# Side-chain edits in a minibinder against a DUF5619 domain-containing protein

The target is a bacterial DUF5619 domain-containing protein.

Target sequence: MTLYHIHLVMARNKEFPEGNVHRGYDIHAPLDADGHLDKAAWEKSPSSSTVMRFWDGERSALGYLVHHPKGGWAFDYDPADADDDETGFRLSSHIFKQGEYISIRDHGEDELHTFVIDAVTQVN

Starting binder sequence: SLEELEAELKEILASLIDYASVFMELYREYKGDKEIADRLSDIIERIIRLEYAVEQLLREVQARM

Backbone model:
């Protein structure tokens, strides 16, 4: 299965006028020819699609990129970390291309954070 | 040659992805043991950071070709 590494960093905002390269995500996922998440490829090996959330000096959260039939794409973090809630977001129409922006909503938080796609690299 | 270096970096990258996958499986299996799970988590993070460094070098090599 062809995987891509998608590196997200926090985009410019009021708190960080220049963005923040220390807040973001490292996602491994299959992409189709148009740059969308490839559900069919994901279904063949769901455990190959992973996410790591890094947030300044906080302990990184590790989980899987999962697809829910009615909910779309979400991050499923390890529940063993007391501060690690399962976080859902929807990426149903996003194109994963360098320079594009993605907004991710933390579950249990009423705040949407915007990230820039810093790199998209085929890794296998 | 740059072509040979590109091929080596691609092979290394594929290997790092495979190792990260194995450690993710171990992490899931041993998450009932916090100390081991924490250690596995740290290893996985280090592999992903190394993967990214290899990717950055690969992009530089490809740009020169």
């Amino acid at each position: 299965m062809t995987l891509y590494h998608i590196h997200l960093v926090m985009a410019r905002n009021k708190e960080f006028p220049e963005g923040n390269v220390h807040r973001g995500y490292d996602i491994h996922a299959p992409l189709d020819a148009d740059g969308h998440l490839d559900k069919a490829a994901w279904e063949k090996s769901p455990s190959s699609s992973t996410v790591m959330r890094f947030w300044d000096g906080e302990r990184s959260a590790l989980g899987y990129l999962v697809h829910h039939p009615k909910g779309g794409w979400a991050f499923d973090y390890d529940p063993a970390d007391a501060d690690d809630d399962e976080t859902g977001f929807r990426l149903s129409s996003h194109i994963f291309k360098q320079g594009e922006y993605i907004s991710i909503r933390d579950h249990g938080e009423d705040e949407l954070h915007t990230f820039v796609i810093d790199a998209v690299t085929q890794v296998n | 040659s740059l072509e040979e270096l590109e091929a080596e970096l691609k092979e290394i990258l594929a290997s790092l992805i495979d190792y990260a996958s194995v450690f993710m499986e171990l992490y899931r299996e041993y998450k009932g043991d916090k100390e081991i799970a924490d250690r596995l988590s740290d290893i996985i993070e280090r592999i992903i950071r190394l993967e990214y460094a290899v990717e950055q070098l690969l992009r530089e090599v490809q740009a020169r070709m």

All structures and binding outcomes described here are computed predictions, and none comes from an experiment.

Design 1. The edits are Y27->I/E51->L. In the starting binder, Y27 on helix 1 rests against target L62, while E51 on helix 2 lies against target H28 and hydrogen-bonds to it. So edited, the binder is predicted to bind the target far less readily than the starting design. The variant cannot be placed reliably on the target, so its contacts are unknown. Isoleucine lacks tyrosine's reach and leucine's side chain cannot hydrogen-bond, so either edit could be responsible.

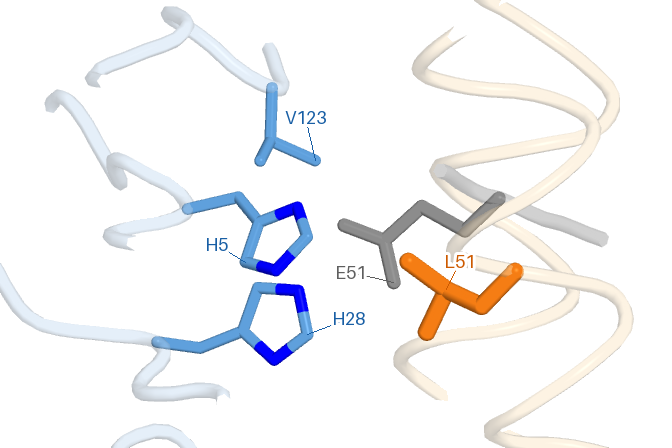
The E51->L edit near target H5, H28 and V123, with the old side chain in gray, the new one in orange and target residues in blue. Dashes in these pictures mark polar contacts in a single prediction; the description keeps to bonds found in a majority of the models.

Design 2. The starting binder receives D38->Y/E55->H, both on helix 2. D38 forms a salt bridge with target R59, and E55 hydrogen-bonds to target H5 while touching target T121 and V123. The prediction for the pair: a much worse binder. Y38 only grazes target R59, and H55 leaves target H5 to lie against target A119 and T121, hydrogen-bonding to the latter. Binder E51 gains a hydrogen bond to target H5 but stops packing against target H28, and binder Y52 loses touch with target H5. The cost may come from the broken salt bridge, the rearrangement around the target histidines, or both.

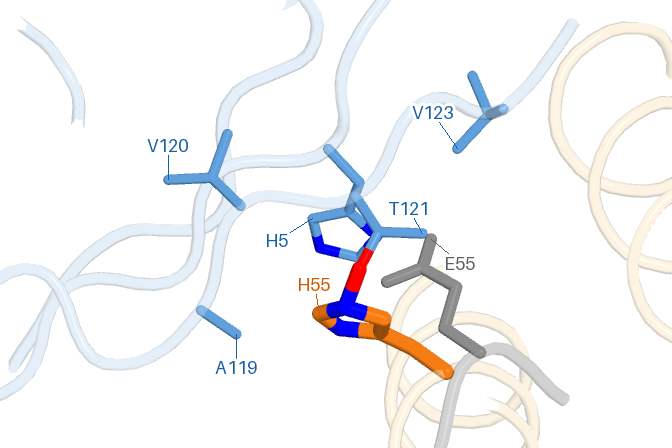
The E55->H edit, with target H5, A119, V120, T121 and V123.

Design 3. E51->P replaces only the glutamate that hydrogen-bonds to target H28. Checked in silico, it looks like a large downgrade from the starting design, which remains the best so far. No dependable bound arrangement emerges. Proline removes the carboxylate and also tends to distort a helix, and this design cannot separate those effects.

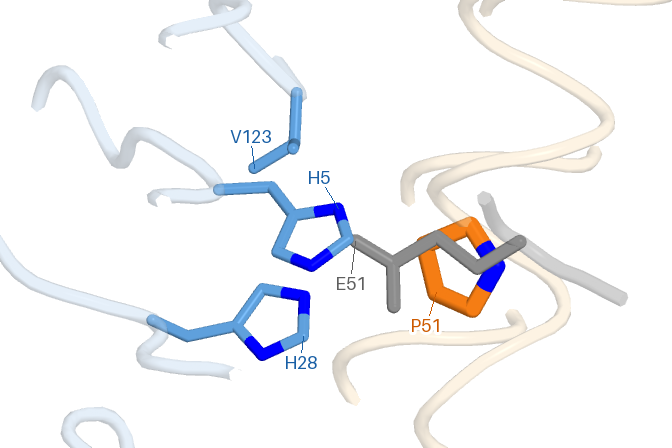
The E51->P edit, with target H5, H28 and V123.

Design 4. The edits are S21->N/K31->L. Binder S21, on helix 1, has no lasting contact with the target, and K31, in the loop between the helices, forms a salt bridge with target D78. According to the prediction, this variant binds better than the starting design, and both edits are carried forward. N21 brushes target S47, S48 and T50, while L31 only skims target D78. Nearby, binder R28 gains a salt bridge with target D76 and a hydrogen bond to its backbone. That pairing may make up for the one lost, but neither edit can be credited alone.

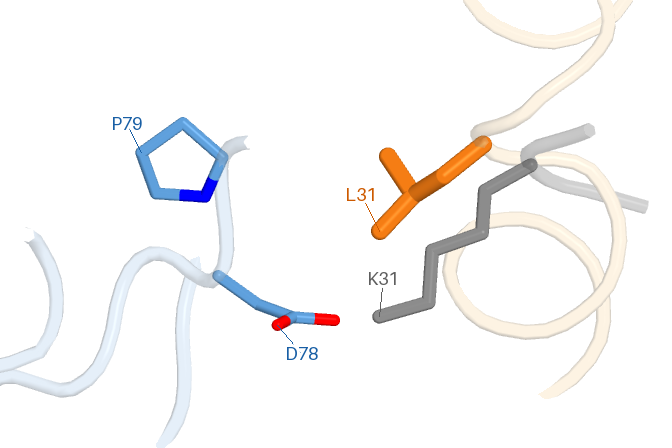
The K31->L edit, with target D78 and P79.

Design 5. E25->M changes a helix 1 residue in glancing contact with target S47 and Y64. For this variant, binding is expected to be about on par with the best design so far, and the edit is not kept. M25 retains only a light touch on target Y64. Elsewhere, the backbone of binder D38 gains a hydrogen bond to target R59, and binder K34 no longer sits near that like charge. Position 25 is probably too peripheral for the exchange to matter much.

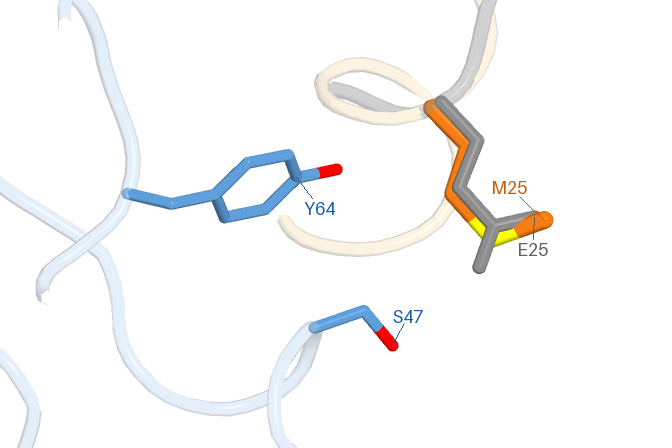
The E25->M edit, with target S47 and Y64.

Design 6. I17->V shortens a helix 1 side chain that sits against target V123. The binder carrying this edit is predicted to outperform the best design so far, and the valine is carried forward. V17 keeps its contact with target V123 and also meets target H28. Binder A14 now lies against target N124 and forms a backbone-to-backbone hydrogen bond with target V123, while binder N21 hydrogen-bonds to the backbone of target S47. A plausible reading is that the smaller side chain lets helix 1 settle closer to the end of the target chain.

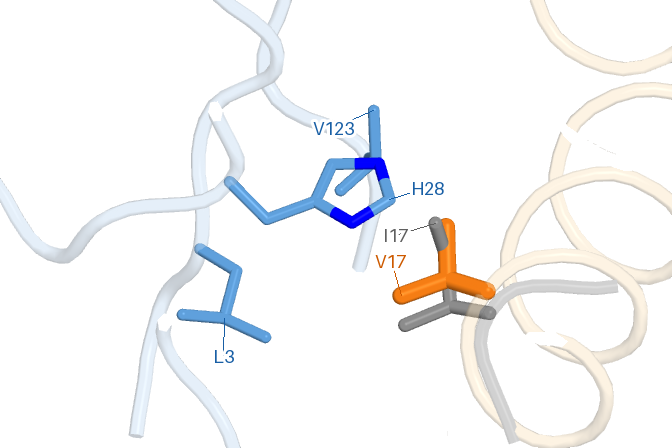
The I17->V edit, with target L3, H28 and V123.

Design 7. The edits are L31->K/Q62->E. Binder L31 only skims target D78, and Q62, late in helix 2, has no regular partner on the target. With these edits, the binder is predicted to bind about as before, and neither is kept. K31 hydrogen-bonds to the backbone of target Y77, E62 stays unengaged, and binder R28 loses its salt bridge with target D76. The changes may offset each other, and they suggest that leucine is not essential at position 31.

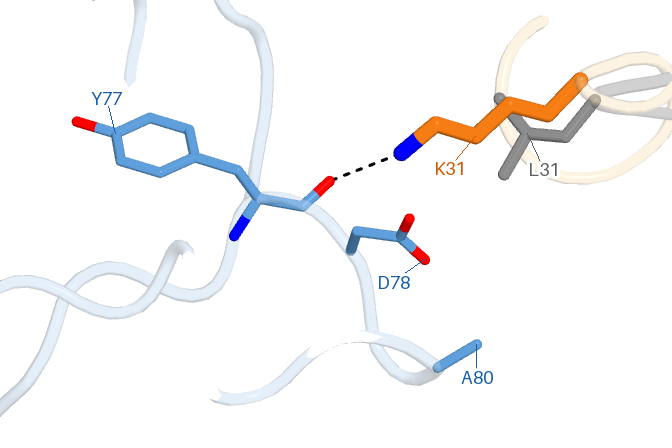
The L31->K edit, with target Y77, D78 and A80.

Design 8. E51->H puts an imidazole ring in place of the carboxylate that hydrogen-bonds to target H28. The computed result: a far worse binder than the best design so far. The prediction settles on no trustworthy placement. Histidine can form hydrogen bonds and is much easier on a helix than proline, so the site seems to depend on glutamate's particular reach, shape or negative charge.

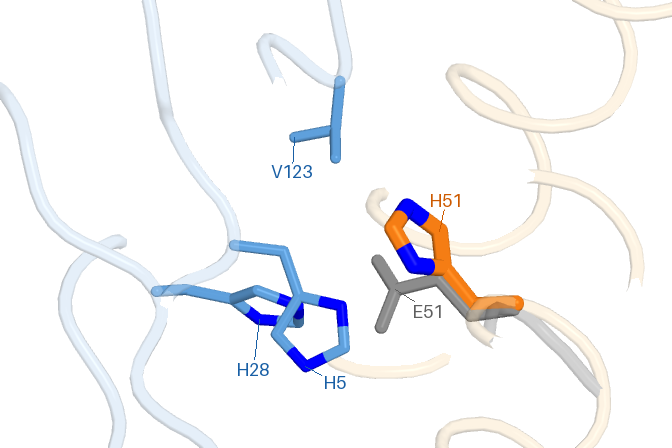
The E51->H edit, with the variant laid onto the earlier design's pose beside target H5, H28 and V123.

Design 9. A20->K lengthens a helix 1 residue that makes no consistent contact with the target. In silico, the edit looks like an upgrade on the best design so far, and it is carried forward. K20 lies along target H28 and hydrogen-bonds to target T50, although binder N21 gives up its hydrogen bond to the backbone of target S47. Lysine probably spans a gap that alanine cannot, offering its hydrocarbon stem to the histidine ring and its amino group to the threonine.

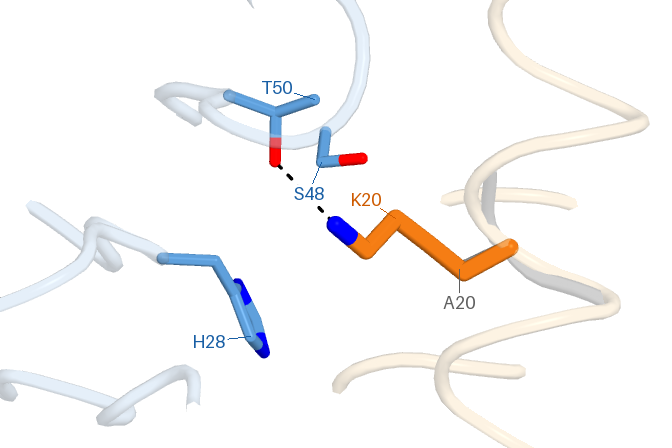
The A20->K edit, with target H28, S48 and T50.

Design 10. R59->T replaces the binder's own R59, a helix 2 residue that hydrogen-bonds to target T121. According to the prediction, the variant binds much like the best design so far, and the arginine stays. T59 makes no sustained contact with the target. The lost hydrogen bond appears to be worth little, as is common when a flexible side chain can bond to water instead.

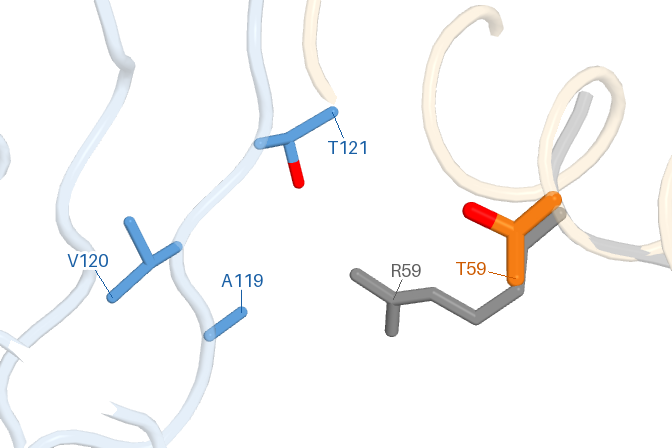
The binder's R59->T edit, with target A119, V120 and T121.

Design 11. N21->F places an aromatic ring where asparagine lightly touches target L3, S47, S48 and T50. For this variant, binding is expected to be weaker than that of the best design so far. F21 presses against target L3, S48 and T50, but binder A14 parts from target N124, binder V17 parts from target H28, and binder R28 loses its salt bridge with target D76. The bulky ring may gain its own contacts by shifting the rest of helix 1 out of place.

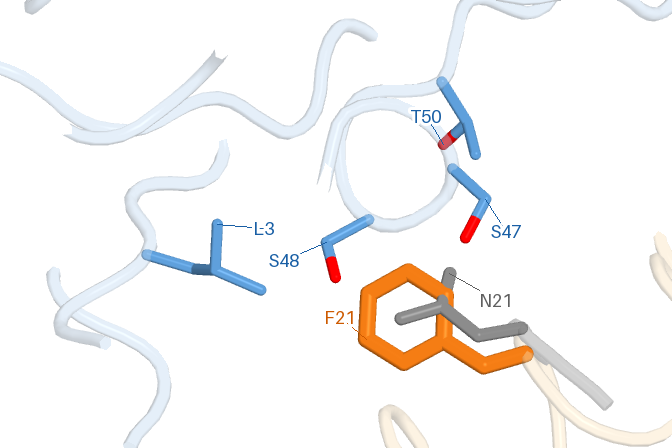
The N21->F edit, with target L3, S47, S48 and T50.

Design 12. E51->F exchanges the glutamate that touches and hydrogen-bonds to target H28 for a nonpolar ring. The binder carrying it is predicted to fall far short of the best design so far. F51 lies against target H5 and V123 instead. On helix 1, L13, A14 and V17 lose their packing against target V123, N124 and H28, respectively. Binder K20 gains packing against target T50 and binder E55 a hydrogen bond to target T121, apparently without compensating. Nonpolar bulk seems a poor substitute for glutamate's pairing with the histidine.

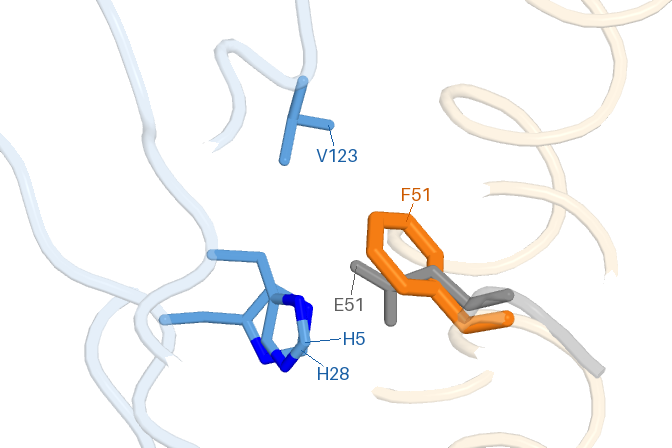
The E51->F edit, with target H5, H28 and V123.

Design 13. K20->P replaces the lysine that lies along target H28 and hydrogen-bonds to target T50. So edited, the binder is predicted to bind far less readily than the best design so far. P20 still touches target H28 but has no bond to target T50. Binder V17 trades target H28 for target L3 and N124, and binder N21 hydrogen-bonds to target S47. Binder A14 stops packing against target N124, and binder R28 loses its salt bridge with target D76. Beyond removing lysine's hydrogen bond, proline probably disturbs the middle of helix 1.

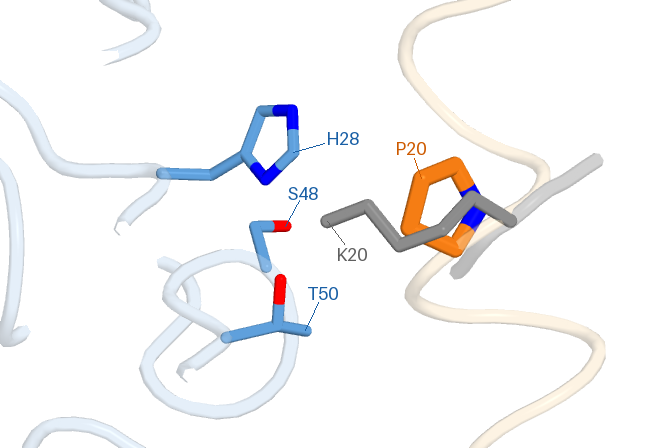
The K20->P edit, with target H28, S48 and T50.

Design 14. D38->E lengthens the helix 2 acid that rests against target R59 in a salt bridge. The modelled outcome: no real change in binding, so the aspartate stays. E38 keeps both the packing and the salt bridge. The target arginine sits in a loop and is probably mobile enough to meet an acid of either length.

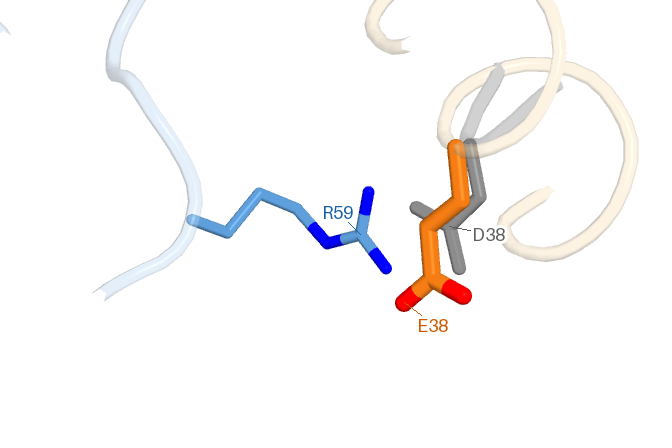
The D38->E edit, with target R59.

Design 15. E25->D/E45->D shortens an acid on each helix. Binder E25 grazes target S47 and Y64, while E45 lies against target M52 and hydrogen-bonds to target S60. Checked computationally against the best design so far, the pair looks like a wash and is not kept. The aspartates preserve those contacts, which may explain the tolerance. Binder R28 loses its salt bridge with target D76 and its hydrogen bonds to the backbone of target D76 and Y77, suggesting that these links are dispensable.

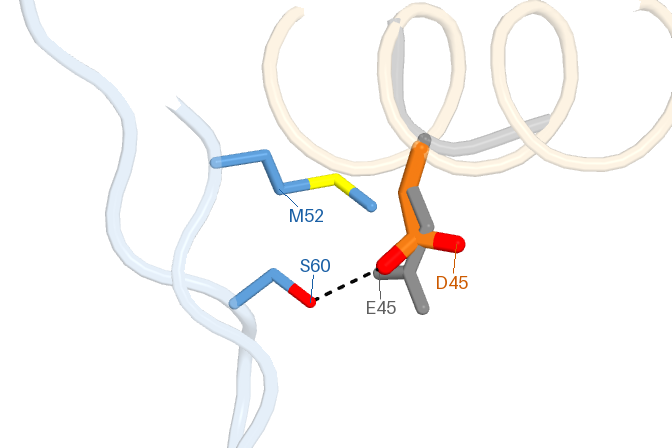
The E45->D edit, with target M52 and S60.

Design 16. E45->P removes the helix 2 glutamate that touches target M52 and hydrogen-bonds to target S60. According to the prediction, the variant binds about as well as the best design so far, and the edit is not adopted. P45 still meets target M52 but has no bond to target S60, while binder S41 gains a hydrogen bond to target R59. The new bond may offset the loss, but the contacts do not explain why the helix tolerates proline here.

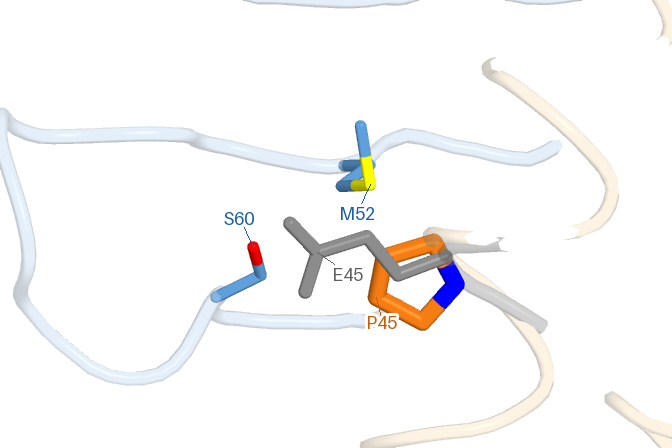
The E45->P edit, with target M52 and S60.

Design 17. The edits are S41->I/I48->V, both on helix 2. Binder S41 is in faint contact with target R59, S60 and L62, and I48 sits against target D26 and M52. For this variant, binding is expected to be roughly level with the best design so far, and neither edit is kept. I41 fits against target R59 and L62, and V48 keeps the partners of I48. Binder E45 gains packing against target S60 and a hydrogen bond to its backbone, while binder R28 loses its salt bridge with target D76 and its bond to the backbone of target Y77. The gains and losses may cancel, or all may be minor.

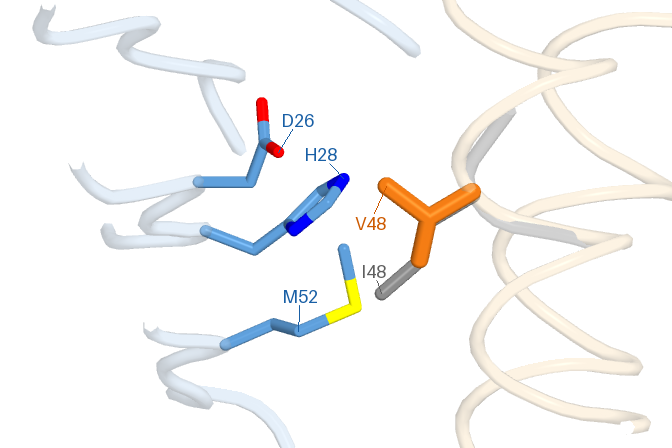
The I48->V edit, with target D26, H28 and M52.

The best design overall is design 9, which carries I17->V/A20->K/S21->N/K31->L. It is predicted to bind far better than the starting design, and its interface is modelled with confidence.

Final binder sequence: SLEELEAELKEILASLVDYKNVFMELYREYLGDKEIADRLSDIIERIIRLEYAVEQLLREVQARM

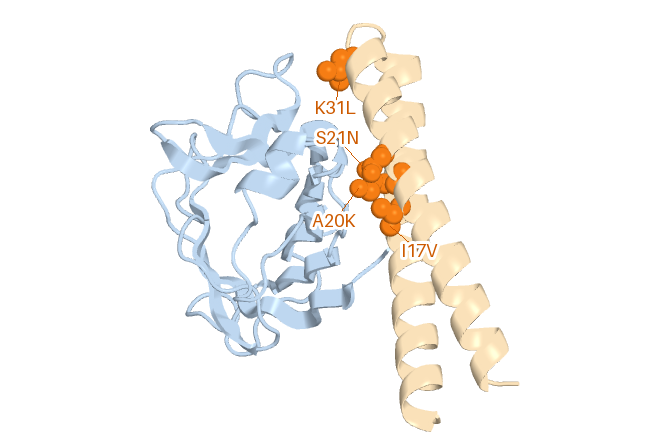
The whole final complex, with the target in pale blue, the binder in pale orange and the side chains that differ from the start as orange spheres.

The predictions favor a binder that gathers around target H28. Glutamate at binder position 51 hydrogen-bonds to this histidine, and proline, histidine and phenylalanine each sharply weaken predicted binding there, as does leucine together with Y27->I. From helix 1, the predictions favor a compact valine at 17, touching target H28 and V123, and a long lysine at 20, reaching target H28 and T50. At 21 they prefer asparagine to a bulky ring.

Around this center, the favored binder sets nonpolar or aromatic side chains against the target: L13 on target V123, M24, Y27 and I44 around target L62, I48 on target D26 and M52, and Y52 on target H5 and H7. Most of these are never varied, so their individual worth is unknown. It also keeps an acid of either length at 38, facing target R59, and glutamate at 55, facing target H5, although these charges are only ever removed together. Binder positions 25, 31, 41, 45, 48, 59 and 62 accept the replacements tried with little predicted change. What the predictions disfavor is added bulk at 21 and, most strongly, proline at 20, the paired D38->Y/E55->H edits, and the loss of glutamate at 51.